The binder covers a surface of the bacterial PTS sugar transporter subunit IIA made up of helices, a short stretch of strand and neighbouring loops. The binder itself is a 65-residue miniprotein with two helices.

Target sequence: MKLMDFLIPDAVEPNMKSTNKTDAIKELVALLKSAGAISNYDAVAKAILDREELGSTGIGEGIAVPHGKSELVDRVVAAFGRSEKGIDFQSEQDNIPARLIFLLVAPSGSSGPHLLALARISRLLRSKEFREKLLKSKSKSEILEIFRSED

Starting binder: MSEEDEEYKEILRAVIEEFERDIEEVRKEIEESENNGEDPDELKEYEMMLRFLIYFLKDALDFFQ

Predicted starting complex, target first:
């Protein structure tokens, strides 16, 4: 599974407006809705917020991967956002605000595609070069170029 | 749990093992860097990132037990 198999190009935000975790999740779910990748904003936002309540999805080192399952999606879809100032995801690992945020929703009926998507994102995120390119990017199209080149 | 779900979990376990092997290799590189009087800070940052990712993936795997 490649990143571009599930990341929605129209759901890439280089300059997030949110300043807290709840608003950041809502902002990225709204991008998925506007891009036509999901049909029900409220159900998807609730699923991800409910999962976040069980434990922070802040990875540490300025990265968060909020995720959830919904009966209302039929495939894995993801959005990406970058926050210049960072958003506190209350990571258990450190106190560094998240500046790179991958939001992901998967169908409730199977764990497999969800796990593969998280594994793919994790393999990319180990690269400091990948993370630094995303942080230094100036546009949505530059971010998509980075995703395609590293995929 | 289905055979397909177990296959996906095995794939995730293999990624975790890959990261664990990367940690063992980078720890050797850190030791060599320190023995040569070189600055290991970037290598230590890479090790820390691998540890954070392993923690994240193990948490994801536990939810599908």
């Amino acid at each position: 599974m490649k990143l571009m198999d599930f990341l929605i190009p129209d759901a890439v935000e280089p300059n997030m407006k949110s300043t807290n975790k709840t608003d950041a999740i809502k902002e990225l779910v709204a991008l998925l809705k506007s891009a036509g990748a999901i049909s029900n904003y409220d159900a998807v936002a609730k699923a991800i917020l409910d999962r976040e309540e069980l434990g922070s999805t802040g990875i540490g080192e300025g990265i968060a991967v909020p995720h959830g399952k919904s009966e209302l999606v039929d495939r894995v879809v993801a959005a990406f956002g970058r926050s210049e100032k960072g958003i506190d995801f209350q990571s258990e690992q450190d106190n560094i605000p998240a500046r790179l945020i991958f939001l992901l929703v998967a169908p409730s009926g199977s764990s497999g595609p969800h796990l593969l998507a998280l594994a793919r994102i994790s393999r990319l995120l180990r690269s400091k070069e990948f993370r630094e390119k995303l942080l230094k990017s100036k546009s949505k199209s530059e971010i998509l170029e980075i995703f395609r080149s590293e995929d | 749990m289905s055979e397909e779900d177990e296959e996906y979990k095995e794939i995730l376990r293999a990624v975790i093992e890959e990261f664990e092997r990367d940690i063992e290799e980078v720890r050797k590189e850190i030791e060599e860097s320190e023995n040569n009087g070189e600055d290991p800070d970037e290598l230590k940052e890479y090790e820390m990132m691998l540890r954070f990712l392993i923690y994240f993936l193990k948490d994801a795997l536990d939810f599908f037990q």

All structures and binding effects here are computational predictions, not experimental measurements. Each round mutates the current lead, initially the starting binder, and is compared with it.

## Round 1

What does E32G, in helix 1, do?

Prediction: The mutation is predicted to be neutral, and the lead stays. Neither Glu32 nor Gly32 touches the target steadily, so there is probably little to lose.

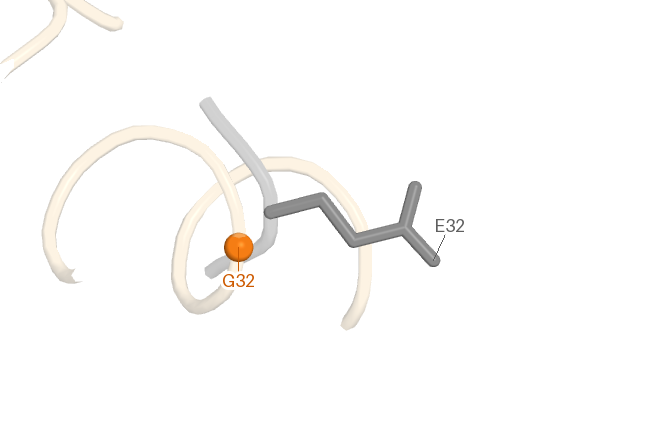
E32G has no target residue near enough to draw; close-ups show old side chains in gray, new ones in orange and target residues in blue. These views use one predicted model apiece and draw its polar contacts as dashes; the text follows the consensus of the predictions, so the two can differ.

## Round 2

How does Y8F/Y46W, exchanging an aromatic in each helix, fare?

Prediction: Predicted binding is greatly reduced. Phe8 keeps Tyr8's contacts with target Gly112, Pro113 and Leu116, but Trp46 only grazes target Arg126, against which Tyr46 packs. That loss may matter, although the pair is not tested separately.

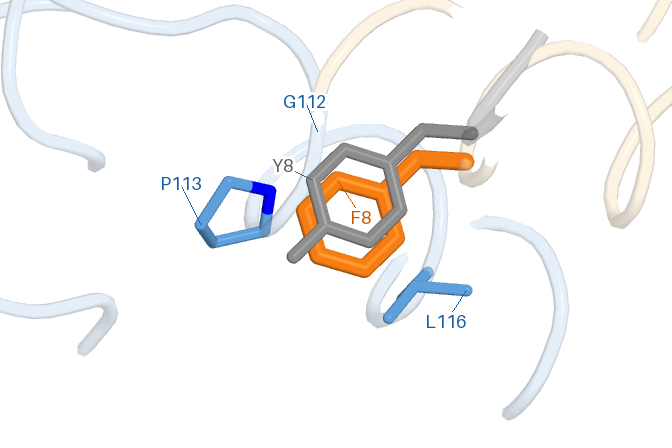
Y8F beside target Gly112, Pro113 and Leu116.

## Round 3

What follows from Y8L/I11R/E18Y in helix 1, together with L57A in helix 2?

Prediction: The predicted effect is strongly negative, with no reliable pose. In the lead, Tyr8 and Ile11 cover target Leu116, Glu18 pairs with target Arg123 and Arg126, and Leu57 meets target Leu118 and Ser122. Burying a charge, removing salt bridges and shrinking a leucine could all contribute.

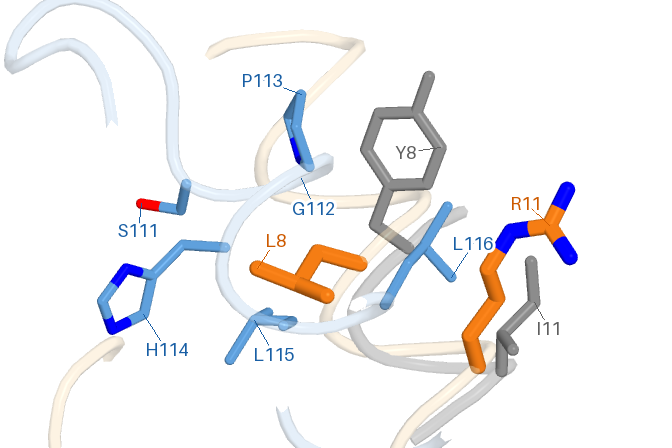
Y8L and I11R, overlaid on the earlier pose, near target Gly112, Pro113 and Leu116.

## Round 4

What is the effect of E18M/E42I/F56D/F63L, mostly in helix 2?

Prediction: The set is predicted to be highly deleterious, and its placement is uncertain. Binder Phe56 normally sits among target Ile59, Val65, His67 and Leu118, a largely nonpolar site that should suit aspartate poorly. The set also removes Glu18's charge and Phe63's ring, which rests on target Arg51. Glu42 only brushes target Lys128.

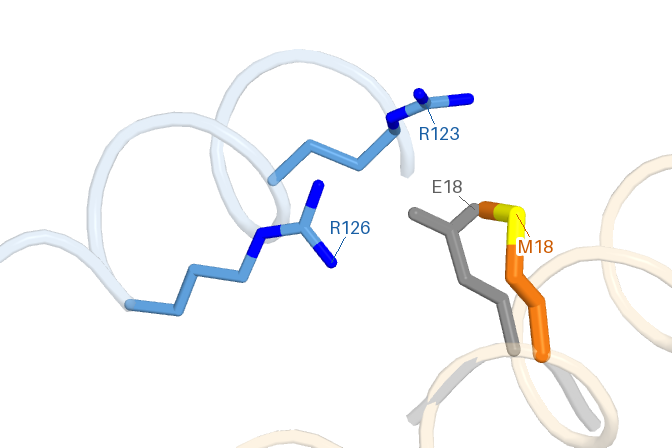
E18M, placed on the earlier pose, with target Arg123 and Arg126.

## Round 5

How does helix 2 respond to L50H/F56M?

Prediction: Predicted binding falls sharply. His50 meets target Arg126 as Leu50 does. Met56 keeps target Ile59 and Val65 but misses His67 and Leu118, suggesting that a flexible chain fills this site less well than a ring. Binder Val15 and Leu53 also lose target Arg123 and Ile59, respectively.

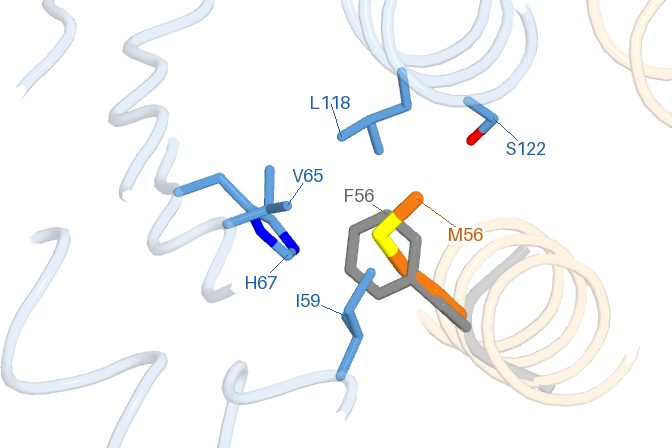
F56M among target Ile59, Val65, His67 and Leu118.

## Round 6

What happens with L12Q/F19W/M49A/F64I, spanning both helices and the terminal loop?

Prediction: The effect is predicted to be strongly negative, and no convincing complex forms. All four original residues pack against the target: Leu12 and Phe64 at Leu115, Phe19 at Ser122, Arg123 and Arg126, and Met49 at Glu61, Ile63 and Arg131. The cause cannot be assigned to any one.

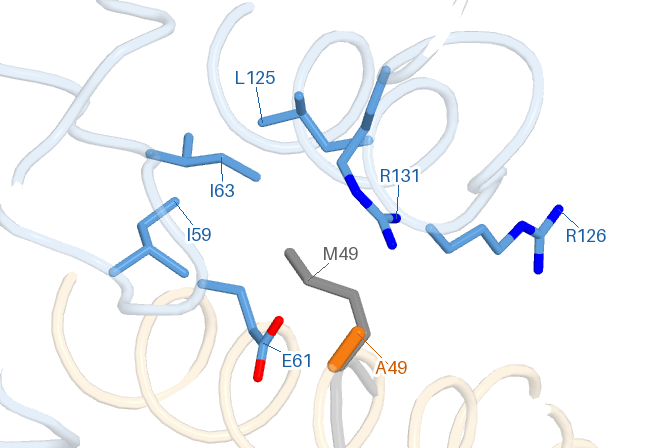
M49A, superposed on the earlier pose, near target Glu61, Ile63 and Arg131.

## Round 7

What does F52W/F64S, enlarging a helix 2 ring and removing one from the loop, do?

Prediction: Predicted binding is much reduced. Trp52 retains target Gly60, Glu61 and Gln93 but loses Ile59. Ser64 still touches target Leu115 but gives up Phe64's packing on Lys69, Ser111 and His114. Binder Ser64 and Asp5 gain hydrogen bonds to target Ser111, which apparently do not compensate.

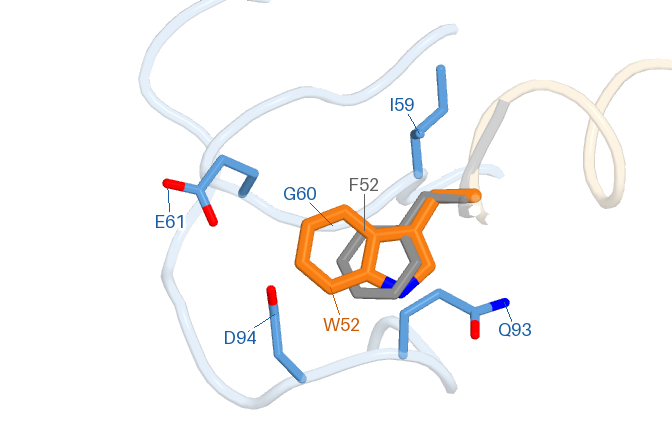
F52W beside target Ile59, Gly60, Glu61 and Gln93.

## Round 8

How does L57F/F63L, trading leucine and phenylalanine in helix 2, fare?

Prediction: It is predicted to be severely deleterious, leaving the pose unresolved. A ring may crowd Leu57's place against target Leu118 and Ser122, while Leu63 offers target Arg51 less surface than Phe63.

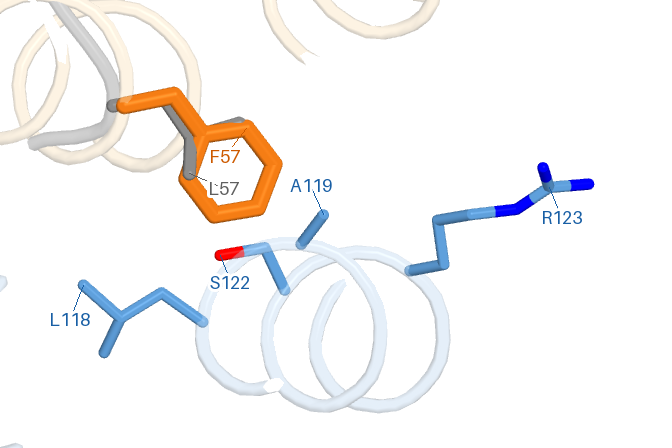
L57F, laid onto the earlier pose, near target Leu118, Ala119 and Ser122.

## Round 9

What comes of lengthening a helix 1 acid with D22E?

Prediction: Predicted binding is essentially unchanged, and the starting binder remains the lead. Both acids form a salt bridge with target Arg126, whose flexible side chain probably accommodates either length.

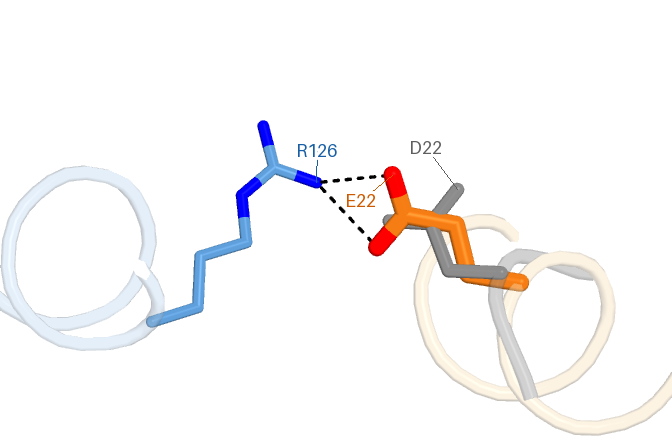
D22E with target Arg126.

## Round 10

What is the effect of D5T/Y8A in helix 1, combined with E45V/F63Y in helix 2?

Prediction: The predicted effect is positive, and this becomes the current lead. Tyr63 keeps Phe63's contact with target Arg51 and adds His67 and Lys69, a partly polar site that may suit its hydroxyl. Ala8 exchanges target Pro113 for Leu115, which binder Lys9 also reaches. Thr5 gives up the hydrogen bond to target Ser110, and binder Glu42 takes over Glu45's salt bridge to target Lys128. Binder Leu12 and Leu57 lose target Ala119 and Leu118, respectively. No single mutation can be credited.

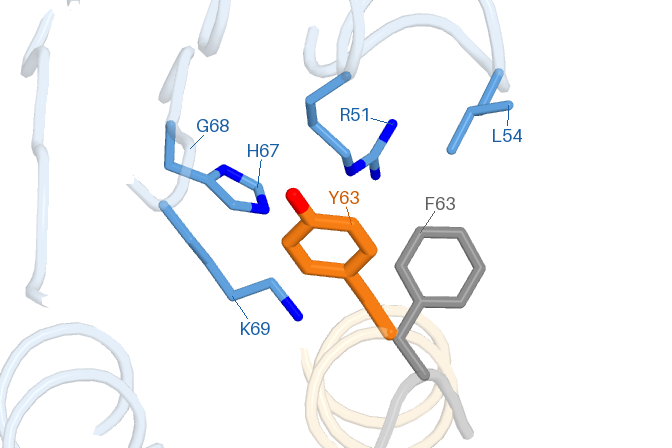
F63Y near target Arg51, His67 and Lys69.

## Round 11

What happens with F52I/L57H in helix 2?

Prediction: Predicted binding drops steeply, with no dependable pose. Branched Ile52 may not reproduce Phe52's broad contact with the target loop from Ile59 to Glu61. His57 brings a polar ring where leucine meets target Ser122.

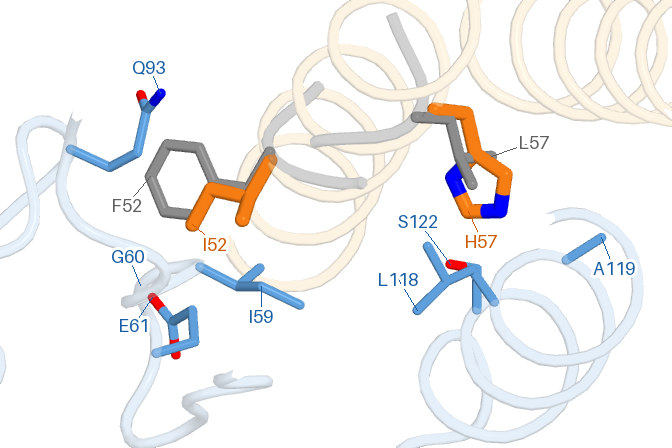
F52I and L57H, overlaid on the earlier pose, near target Ile59, Glu61, Leu118 and Ser122.

## Round 12

How does F19T/L53E, one mutation per helix, fare?

Prediction: The pair is predicted to be very deleterious, and the binder cannot be placed reliably. Phe19 and Leu53 both cover target Ser122 and Arg126, with Leu53 also reaching Ile59 and Leu125. Threonine offers less surface, and glutamate would probably be costly to bury despite the nearby arginine.

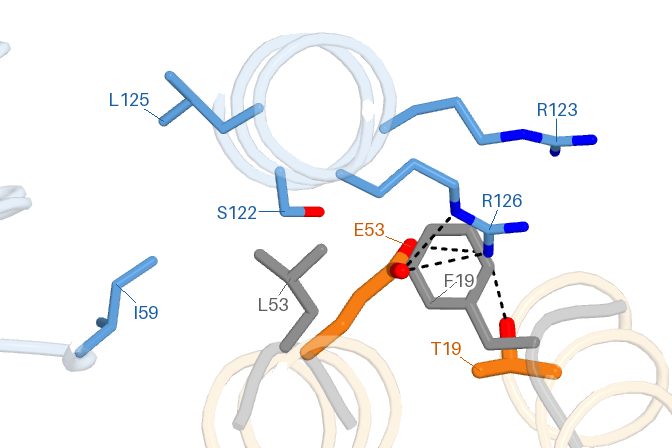
L53E and F19T with target Ile59, Ser122, Leu125 and Arg126.

## Round 13

What follows from E4P/F19M in helix 1 and Y46F/F56S in helix 2?

Prediction: The predicted effect is strongly negative, without a trustworthy pose. Ser56 probably leaves a gap beside target Ile59 and Val65. Phe19 and Tyr46, both partners of target Arg126, change too, and proline could disturb the helix where Glu4 lightly touches the target.

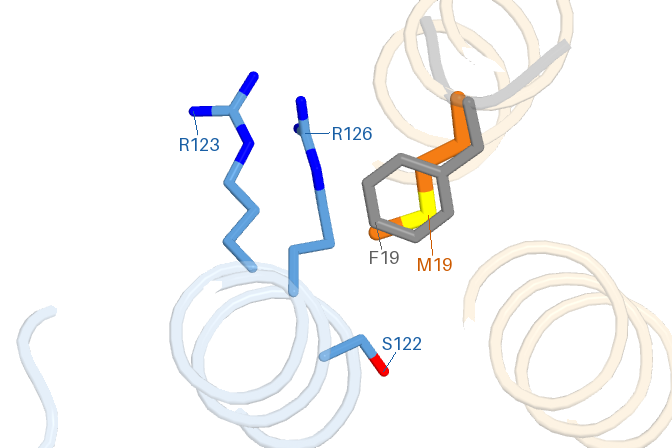
F19M beside target Ser122, Arg123 and Arg126.

## Round 14

What does L57F do alone in helix 2?

Prediction: Predicted binding is greatly reduced, and the pose is uncertain. This isolates a mutation from round 8, though on a different lead. The space at target Ser122 seems to fit leucine better than a rigid ring.

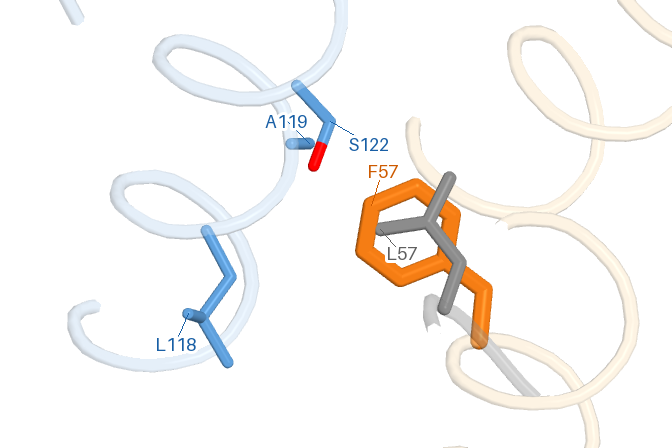
L57F near target Leu118, Ala119 and Ser122.

## Round 15

What comes of L12E in helix 1 with F64Y in the terminal loop?

Prediction: The combination is predicted to be highly deleterious, and the binder shifts. Glu12 still meets target Leu115, now putting an acid against a nonpolar side chain. Tyr64 keeps only target Lys69, losing His67, Ser111, His114, Leu115 and Leu118. Binder Glu42 and Tyr63 also lose target Lys128 and His67, respectively. Added polarity near target Leu115 may be responsible.

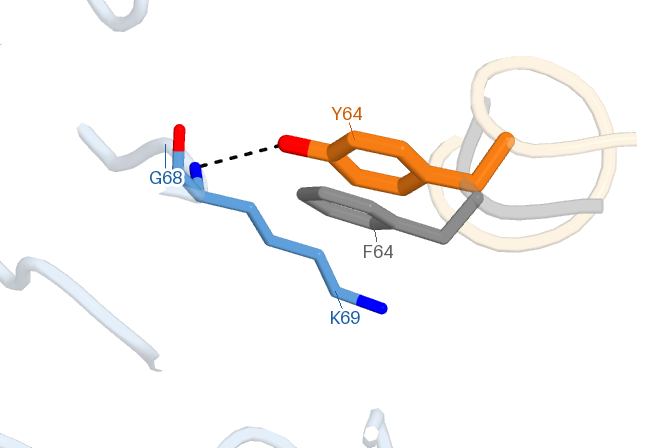
F64Y near target Gly68 and Lys69, with the old binder laid onto the new pose.

## Round 16

What does F64L do alone in the terminal loop?

Prediction: Predicted binding is improved, giving a new lead. Leu64 touches fewer target residues than Phe64, but keeps His114 and Leu115 and adds a backbone hydrogen bond with Ser111. Binder Tyr63 gains packing on target Gly68 and a hydrogen bond to the Lys69 backbone, while binder Met48 eases off target Glu61. Leucine may let its neighbour settle while retaining nonpolar bulk that serine lacks.

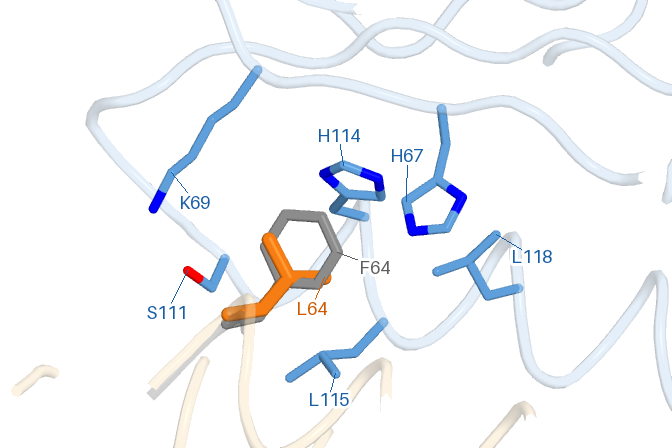
F64L among target Lys69, Ser111, His114 and Leu115.

## Round 17

How does I11T/M48F/L53V/L64F, touching both helices and the loop, fare?

Prediction: The predicted effect is strongly negative, and no clear pose emerges. L64F reverses the previous gain. Thr11 offers less nonpolar surface to target Leu116, and Val53 may fall short of target Ile59 and Leu125. Phe48 replaces a methionine that only skims target Glu61.

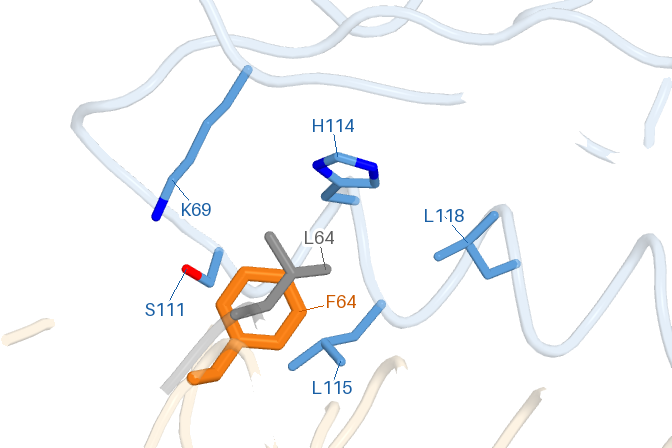
L64F, superposed on the earlier pose, near target Ser111, His114 and Leu115.

## Round 18

What is the effect of L12V/M48R, one mutation per helix?

Prediction: The pair is predicted to be beneficial and is carried forward. Arg48 turns a glancing contact with target Glu61 into a salt bridge, and Val12 stays on target Leu115. Binder Leu57 and Leu61 gain target Ala119 and Leu115, respectively, while binder Lys9, Met49 and Tyr63 lose target Leu115, Leu125 and Gly68. Charge pairing and repacking could both contribute.

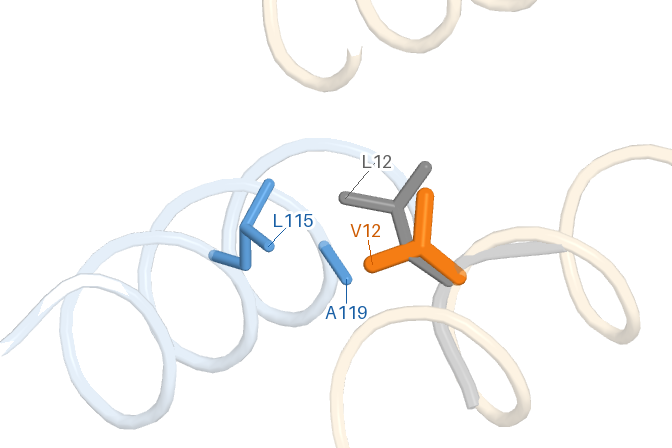
L12V beside target Leu115 and Ala119.

## Round 19

What happens with A8I/M49Q/D59Y/Q65T, spread along the binder?

Prediction: Predicted binding is much reduced. Gln49 hydrogen-bonds to target Arg131 but loses Met49's packing on Ile63. Tyr59 replaces the salt bridge to target Arg51 with a hydrogen bond and packing. Ile8 adds target Leu115, and Thr65 stays peripheral. Binder Leu53, Tyr55 and Phe56 lose target Ile59, Glu92 and His67, respectively, suggesting that helix 2 sits less snugly.

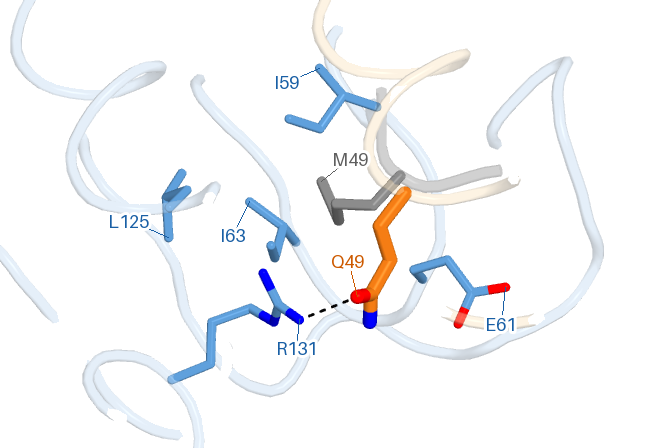
M49Q near target Glu61, Ile63 and Arg131.

## What the target wants

The best design is the round 18 lead, carrying D5T/Y8A/L12V/E45V/M48R/F63Y/F64L. Its predicted binding is greatly improved over the start, and its modelled interface is confident.

Final binder: MSEETEEAKEIVRAVIEEFERDIEEVRKEIEESENNGEDPDELKVYERMLRFLIYFLKDALDYLQ

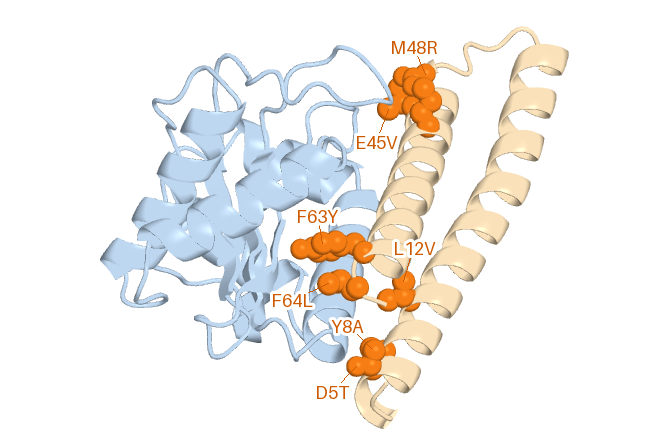
The final complex, with the target pale blue, the binder pale orange and side chains that differ from the start as orange spheres.

The predictions favor a nonpolar centre on helix 2: binder Met49, Phe52, Leu53 and Phe56 covering target Ile59, Ile63, Val65, Leu118 and Leu125, with Leu57 against target Ala119 and Ser122. Binder Phe19, Tyr46 and Leu50 pack along target Arg126. Around target Leu115 and Leu116, they favor aliphatic side chains at binder positions 8, 11, 12, 61 and 64.

At the edges, the favored design matches charges: binder Glu18 with target Arg123 and Arg126, either acid at binder position 22 with Arg126, and binder Glu42, Arg48 and Asp59 with target Lys128, Glu61 and Arg51, respectively. Binder Tyr55 and Tyr63 hydrogen-bond to target Glu92 and the Lys69 backbone.

The predictions argue against phenylalanine at binder position 57 and prefer leucine to phenylalanine at 64, both supported by single mutations. Less directly, because the evidence comes from combinations, they discourage polar residues at binder positions 12, 49 and 53 and replacing the rings at 19, 52 and 56.